Scientist: A glutamate, the last in an acidic row along one strand, lies beside loops bearing phenylalanine, leucine and proline. That is our site on a methylamine utilization protein from Gammaproteobacteria, and the binder is a nanobody, numbered sequentially along its chain.

Target: MLSKKSVVAGLVMMFVLTNASAADHTIMQNSKSFKLAGSQIEEMTIKAGDTIHFKNEDPFFHNIFSLSDLKTFDLGSYPAGESKAVVFDAAGEVEVECAIHPQMYLLLTVE

Starting nanobody: QVQLQESGGGLVQAGGSLRLSCAASGRTSGIRLMGWFRQAPGKEREFVAAVGVRIGQAYYADSVKGRFTISRDNAKNTVFLQMNSLKPEDTAVYYCAGGVFTYYAFTPENIDYWGKGTQVTVSS

Folding the sequences together gives this model.
Amino acid sequence: MLSKKSVVAGLVMMFVLTNASAADHTIMQNSKSFKLAGSQIEEMTIKAGDTIHFKNEDPFFHNIFSLSDLKTFDLGSYPAGESKAVVFDAAGEVEVECAIHPQMYLLLTVE
Amino acid sequence: QVQLQESGGGLVQAGGSLRLSCAASGRTSGIRLMGWFRQAPGKEREFVAAVGVRIGQAYYADSVKGRFTISRDNAKNTVFLQMNSLKPEDTAVYYCAGGVFTYYAFTPENIDYWGKGTQVTVSS
Repeated sequence: MLSKKSVVAGLVMMFVLTNASAADHTIMQNSKSFKLAGSQIEEMTIKAGDTIHFKNEDPFFHNIFSLSDLKTFDLGSYPAGESKAVVFDAAGEVEVECAIHPQMYLLLTVE
Repeated sequence: QVQLQESGGGLVQAGGSLRLSCAASGRTSGIRLMGWFRQAPGKEREFVAAVGVRIGQAYYADSVKGRFTISRDNAKNTVFLQMNSLKPEDTAVYYCAGGVFTYYAFTPENIDYWGKGTQVTVSS
């Protein structure tokens, strides 16, 4: 939660820290890669408080986990068409991986 | 291709310290983890420690936790293993390793690049 002392009337220009709504992002797990808007990615920047939905778009199981100190989790495996969501509350960097397909890697920078 | 060059091995008395270095050169852009394995005579190569090349997350075998510290100098593509409170059972050839896969696949079978090894001998 941003401080009330920093509230400004600004609309699009964020010259001071303002209250921003948490965003939801969808990352596809497709062709044993992480994809955002159809493009394979290995890095992504999000804001603290954002949620990422990892959707399995392959015809086999995927997993999603992280061993990063900032955010440690393992959401198990899930079949085609299912999603798992993770909220990233703390600023810093998180490495997200698939335990089934070790080539799958995503570095999240949380601001 | 990637080349890994270890240094810092040697003979040390039990309770002593050594610092190993491993410099990586060549096309290192695909490496996600660098670390160390060791092999004592008659034993299989076993994991010691690893560090991520992006955010520096460190991983340790249970047998070395609290005694060994792995660190990395990104600017020089170099990893270090500070080995404190050495025991005779730490005696082994220590191999630098680089892998393009994530931590769960950081195993001898999946390692992409190996150094030639450096001998560490801990005398009682």

Colleague: Every structure and binding effect we discuss is predicted by computation, not measured in a laboratory. Replacements are always in the nanobody, and each design is compared with the baseline, the best one so far.

Scientist: How does R32Q, in CDR1, look for binding?

Colleague: Poor; predicted binding deteriorates. Arg32 forms a salt bridge with the target's Glu42 and rests against its Tyr105. Glutamine is shorter and neutral, which may suit this acidic edge less well, though the variant has no reliable pose to confirm that.

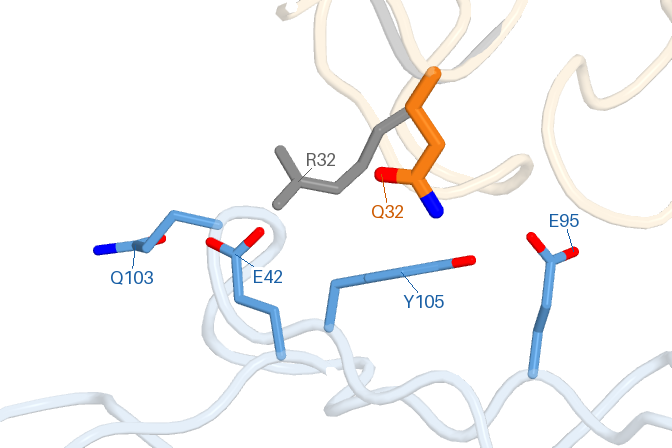
R32Q laid onto the earlier pose near target Glu42 and Tyr105, with the old side chain gray, the new one orange and target residues blue. Throughout, dashed lines are the polar contacts of just the one model drawn; a bond that most other predictions lack is treated as absent in the text.

Scientist: Is the Y59S variant, in CDR2, a stronger binder than the baseline?

Colleague: No, it is predicted to be weaker. The Tyr59 ring lies against the target's Leu67, and serine is probably too short to cover that greasy side chain. Where the variant sits is uncertain.

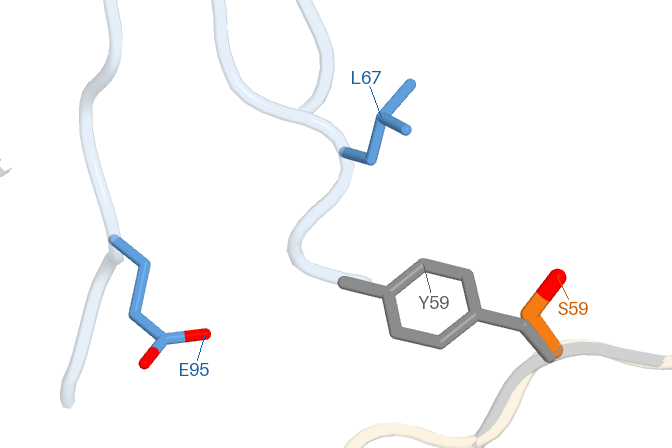
Y59S laid onto the earlier pose, with target Leu67 and Glu95.

Scientist: Suppose I introduce Y104F in CDR3. What happens to binding?

Colleague: Predicted binding decreases. Tyr104 touches the target's Phe65 and Ala99. Phenylalanine keeps the ring and drops only the hydroxyl, yet no dependable pose emerges. The old contacts don't explain the loss.

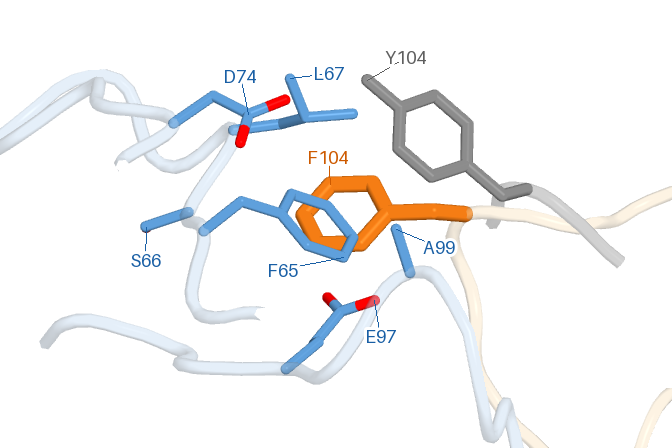
Y104F laid onto the earlier pose, near target Phe65, Glu97 and Ala99.

Scientist: How does Q57R look, in CDR2?

Colleague: Unfavorable; modelled binding deteriorates. Gln57 nestles against the target's Ser68 and hydrogen-bonds to Asp69, including its backbone. Arginine might seem a natural partner for aspartate, but the variant cannot be placed with confidence. The amide's length and bonding geometry probably matter more than charge here.

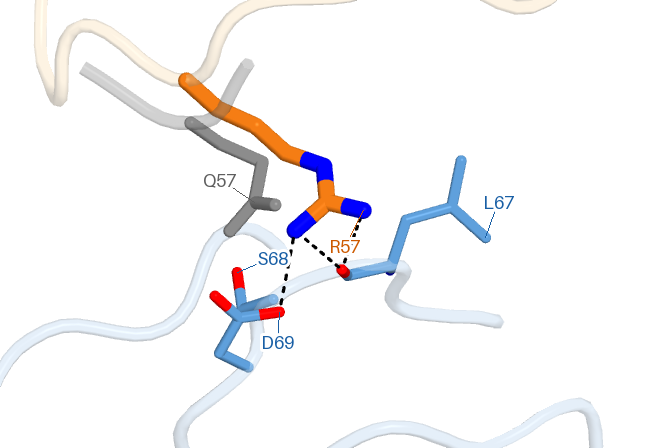
Q57R beside target Leu67, Ser68 and Asp69.

Scientist: Is Y104S a stronger binder than the baseline?

Colleague: Yes, stronger in the prediction. Ser104 gives up the target's Ala99, keeps Phe65 and adds a hydrogen bond to Glu97. Elsewhere, the nanobody's Ile55 gains contact with target Val94 and Leu107, while its Tyr59 slips away from Leu67. Removing the ring may let the loops settle differently. Y104S joins the baseline.

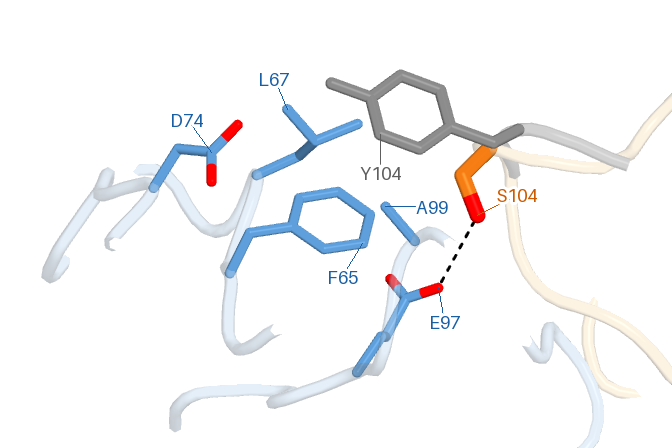
Y104S with target Phe65, Glu97 and Ala99.

Scientist: What happens to binding if I introduce R54G/F101L?

Colleague: It is predicted to fall sharply. Arg54 in CDR2 pairs with the target's Glu43, and Phe101 in CDR3 lies against its Pro102 and Gln103. This design removes both a charge and a flat ring, and its placement is unresolved. Either replacement could be responsible.

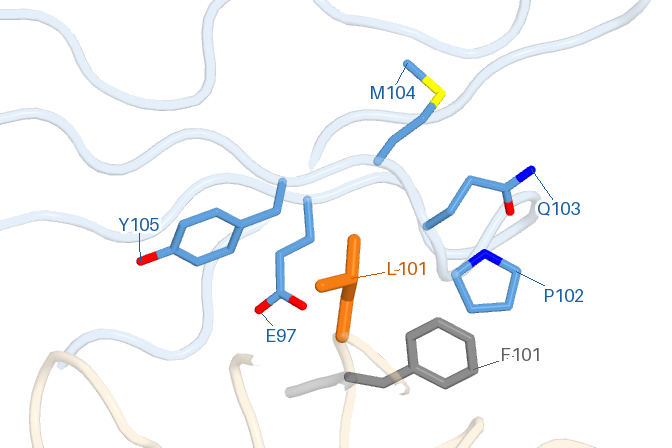
F101L, from R54G/F101L, near target Pro102, Gln103 and Tyr105.

Scientist: How does L33V, in CDR1, look for binding?

Colleague: Very promising: predicted binding improves greatly. Neither leucine nor valine makes lasting contact with the target here, and the nanobody's Ala105 even loses its hold on target Pro102, so contacts don't explain the gain. The smaller, branched side chain might support the binding loops better from within. L33V is carried forward.

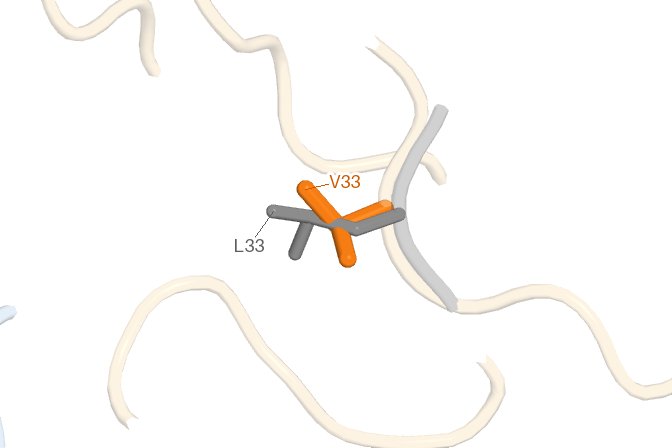
L33V, with no target residue close enough to be drawn.

Scientist: Is I55L, in CDR2, stronger than this baseline?

Colleague: No, it is computed to be much weaker. Ile55 lies across the target's Glu93, Val94, Glu95 and Leu107; even glutamates offer nonpolar stems to lean on. Leucine is the same size but branches farther from the backbone, and yields no trustworthy pose. That suggests shape matters here.

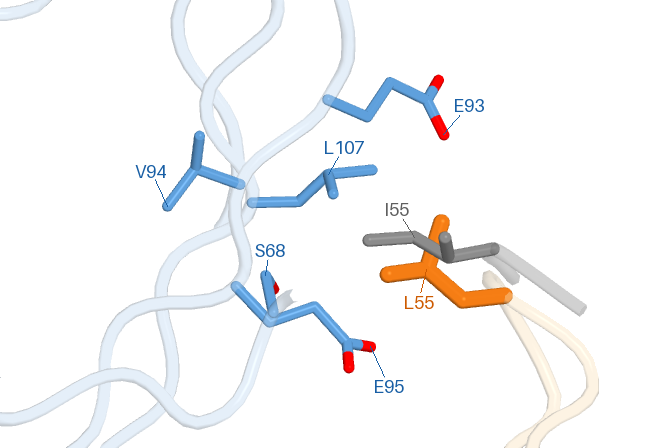
I55L near target Glu93, Val94, Glu95 and Leu107.

Scientist: Say I introduce T102S in CDR3. What happens?

Colleague: Predicted binding drops steeply. Thr102 hydrogen-bonds to the target's Glu97 and fits against both that residue and Tyr105. Serine retains a hydroxyl but only grazes Phe65 and Glu97. Threonine's methyl group probably fills space while holding the hydroxyl in position.

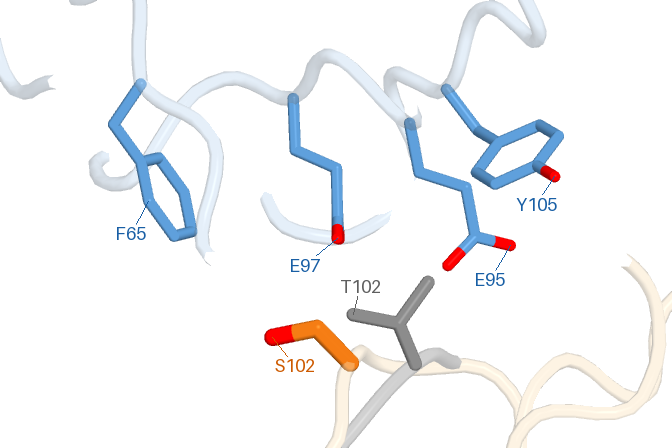
T102S with target Phe65, Glu97 and Tyr105.

Scientist: How does Y59L/S104E look?

Colleague: Very poor; modelled binding deteriorates badly, with no settled pose. Tyr59 now only brushes the target's Leu67, whereas Ser104 touches Phe65 and bonds to Glu97. A glutamate at 104 could repel Glu97, but its effect cannot be separated from that of Leu59.

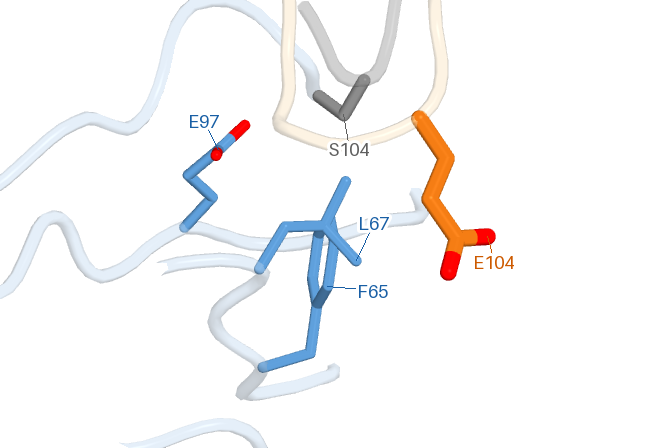
S104E, from Y59L/S104E, laid onto the earlier pose near target Phe65, Leu67 and Glu97.

Scientist: Is the I55N variant stronger than the baseline?

Colleague: No, far weaker by prediction, and its position on the target is unclear. Asparagine puts a polar amide where isoleucine spans the target's Glu93, Val94, Glu95 and Leu107. Taken with the leucine result, this suggests the spot favors isoleucine's particular nonpolar shape.

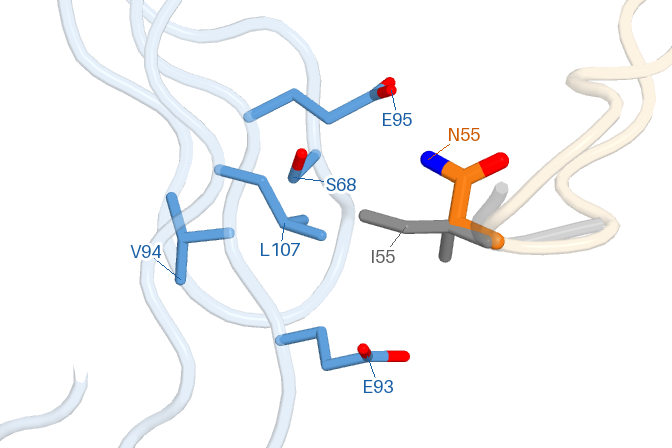
I55N laid onto the earlier pose, with target Glu93, Val94, Glu95 and Leu107.

Scientist: What happens to binding with A58T/F101G?

Colleague: It is expected to decrease greatly. Ala58 in CDR2 has no persistent target contact, while glycine at 101 removes the ring that meets the target's Pro102 and Gln103. No convincing pose results, and this pair alone cannot assign the blame.

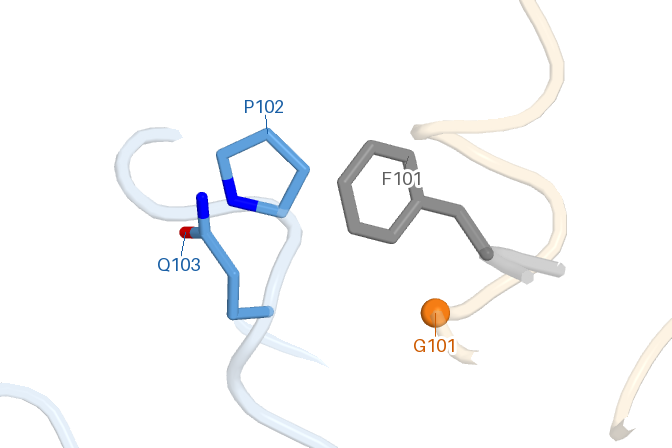
F101G, from A58T/F101G, beside target Pro102 and Gln103.

Scientist: How does S104W look for binding?

Colleague: Very poor; predicted binding deteriorates markedly. Like serine, tryptophan touches the target's Phe65 and hydrogen-bonds to Glu97, and it also reaches Ala99 and Pro102. The added contacts don't account for a loss. Perhaps so large a ring strains the loop or displaces its neighbors.

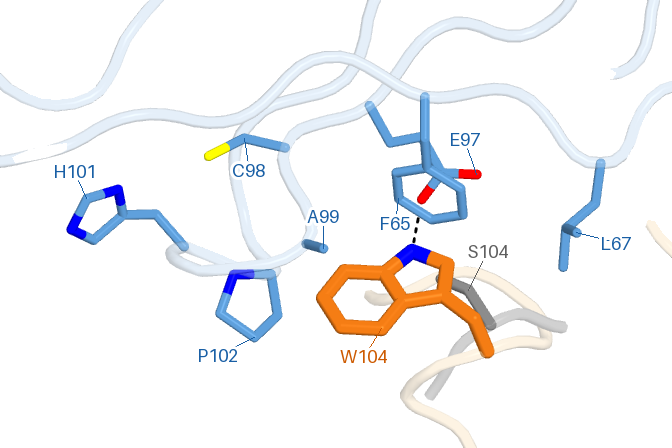
S104W among target Phe65, Glu97, Ala99 and Pro102.

Scientist: Is F101G on its own stronger than the baseline?

Colleague: No, it is predicted to be much weaker. Glycine keeps no steady contact where phenylalanine covers the target's Pro102 and Gln103. Aromatic rings stack well against proline, and glycine may also loosen the loop. This replacement is enough to cause a large loss without A58T.

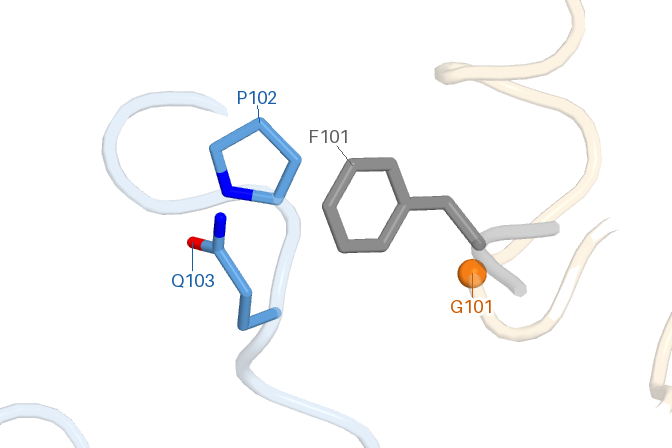
F101G opposite target Pro102 and Gln103.

Scientist: Suppose I introduce G52S in CDR2. What happens?

Colleague: Computed binding increases. Gly52 makes no regular contact, whereas serine hydrogen-bonds to the target's Glu95. The nanobody's Ile55 lets go of target Val94 and Leu107, but the new bond, and perhaps a stiffer loop, seem to outweigh that. G52S enters the baseline.

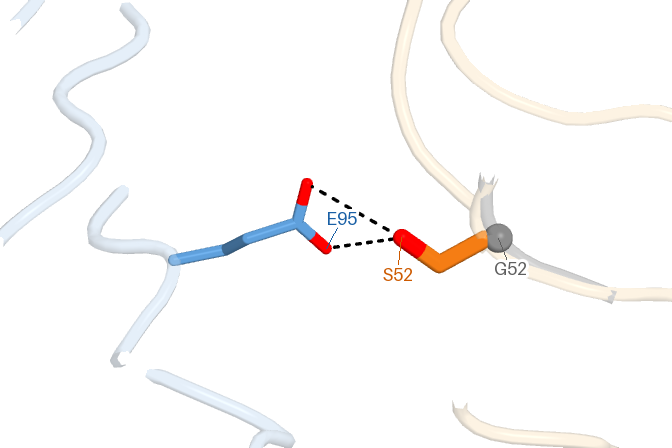
G52S beside target Glu95.

Scientist: How does I55M/A105L look?

Colleague: Very unfavorable; predicted binding falls a long way. In this baseline Ile55 rests on the target's Glu95, and methionine extends to Glu93, Val94 and Leu107 as well. But in CDR3, where Ala105 skims target Pro102, leucine finds no stable contact, and the nanobody's Tyr103 loses target Leu67. Gains in one loop may come at the other's expense, though neither replacement is isolated.

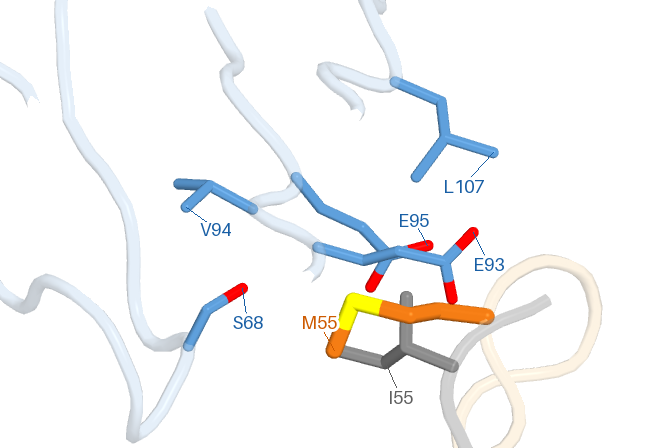
I55M, from I55M/A105L, with target Glu93, Val94, Glu95 and Leu107.

Scientist: Is R32K/A105W a stronger binder than the baseline?

Colleague: Yes, it is modelled as stronger. Lys32 keeps the positive charge and the contact with target Tyr105, but loses the salt bridge to Glu42. The nanobody's Trp105 spreads over target Ala99, Ile100 and Pro102, a nonpolar patch that alanine hardly reaches, and its Arg54 gains contact with target Leu107. Covering that patch is a plausible cause, but the credit belongs to the pair, and both are kept.

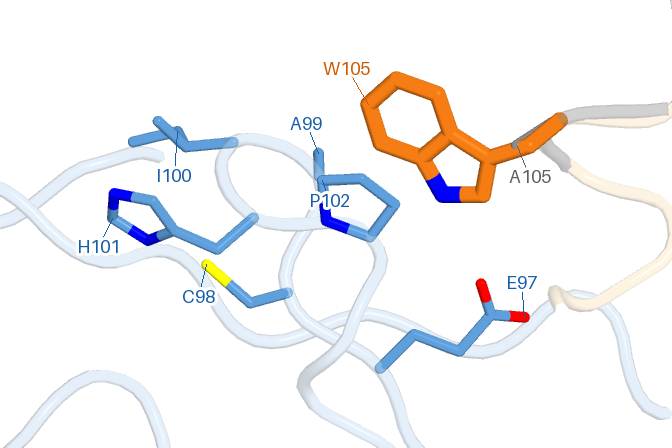
A105W, from R32K/A105W, against target Ala99, Ile100 and Pro102.

Scientist: What happens to binding if I introduce S104L?

Colleague: Predicted binding stays about the same. Leucine gives up serine's hydrogen bond but lies against the target's Phe65, Glu97 and Ala99. Nonpolar contact apparently compensates, so that bond seems dispensable. The baseline keeps Ser104.

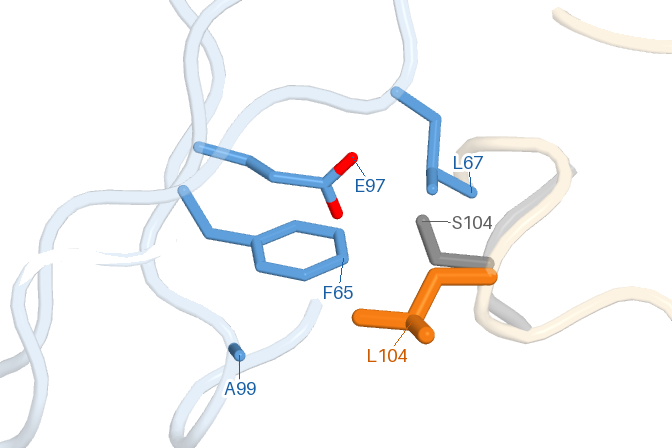
S104L with target Phe65, Glu97 and Ala99.

Scientist: Which design comes out best overall?

Colleague: The one carrying R32K/L33V/G52S/Y104S/A105W. It is predicted to bind far better than the starting nanobody, with a confidently modelled interface.

Its sequence is: QVQLQESGGGLVQAGGSLRLSCAASGRTSGIKVMGWFRQAPGKEREFVAAVSVRIGQAYYADSVKGRFTISRDNAKNTVFLQMNSLKPEDTAVYYCAGGVFTYSWFTPENIDYWGKGTQVTVSS

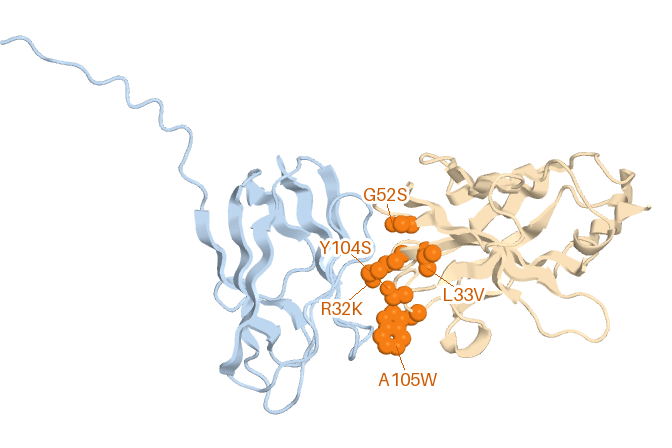
The whole final complex, with the target pale blue, the nanobody pale orange and side chains that differ from the start as orange spheres.

Scientist: So what does this target want from a binder?

Colleague: Along its acidic strands, the predictions favor short hydroxyl side chains: Ser52 for the target's Glu95, and Thr102, methyl included, for Glu97. Ile55 lies over target Glu93 and Glu95, and Arg54 pairs with Glu43, although that arginine is never replaced alone. A long, positive side chain seems to suit position 32, beside target Tyr105.

On the target's loops, they favor the Gln57 amide at Ser68 and Asp69, and aromatic rings on nonpolar surfaces: Tyr103 on Leu67, Phe101 on Pro102 and Gln103, and Trp105, gained together with Lys32, on Ala99, Ile100 and Pro102. Position 104, by target Phe65, does best with serine or leucine, and valine is preferred to leucine at 33 despite making no steady contact.

They argue against aromatic rings at 104, leucine or asparagine at 55, glutamine at 32, arginine at 57, and trimming the side chains at 59, 101 or 102. Acid facing the glutamates is suspect too, though it appears only in a paired replacement. Throughout, predicted binding seems to depend more on how well a side chain fits than on how much of the target it touches.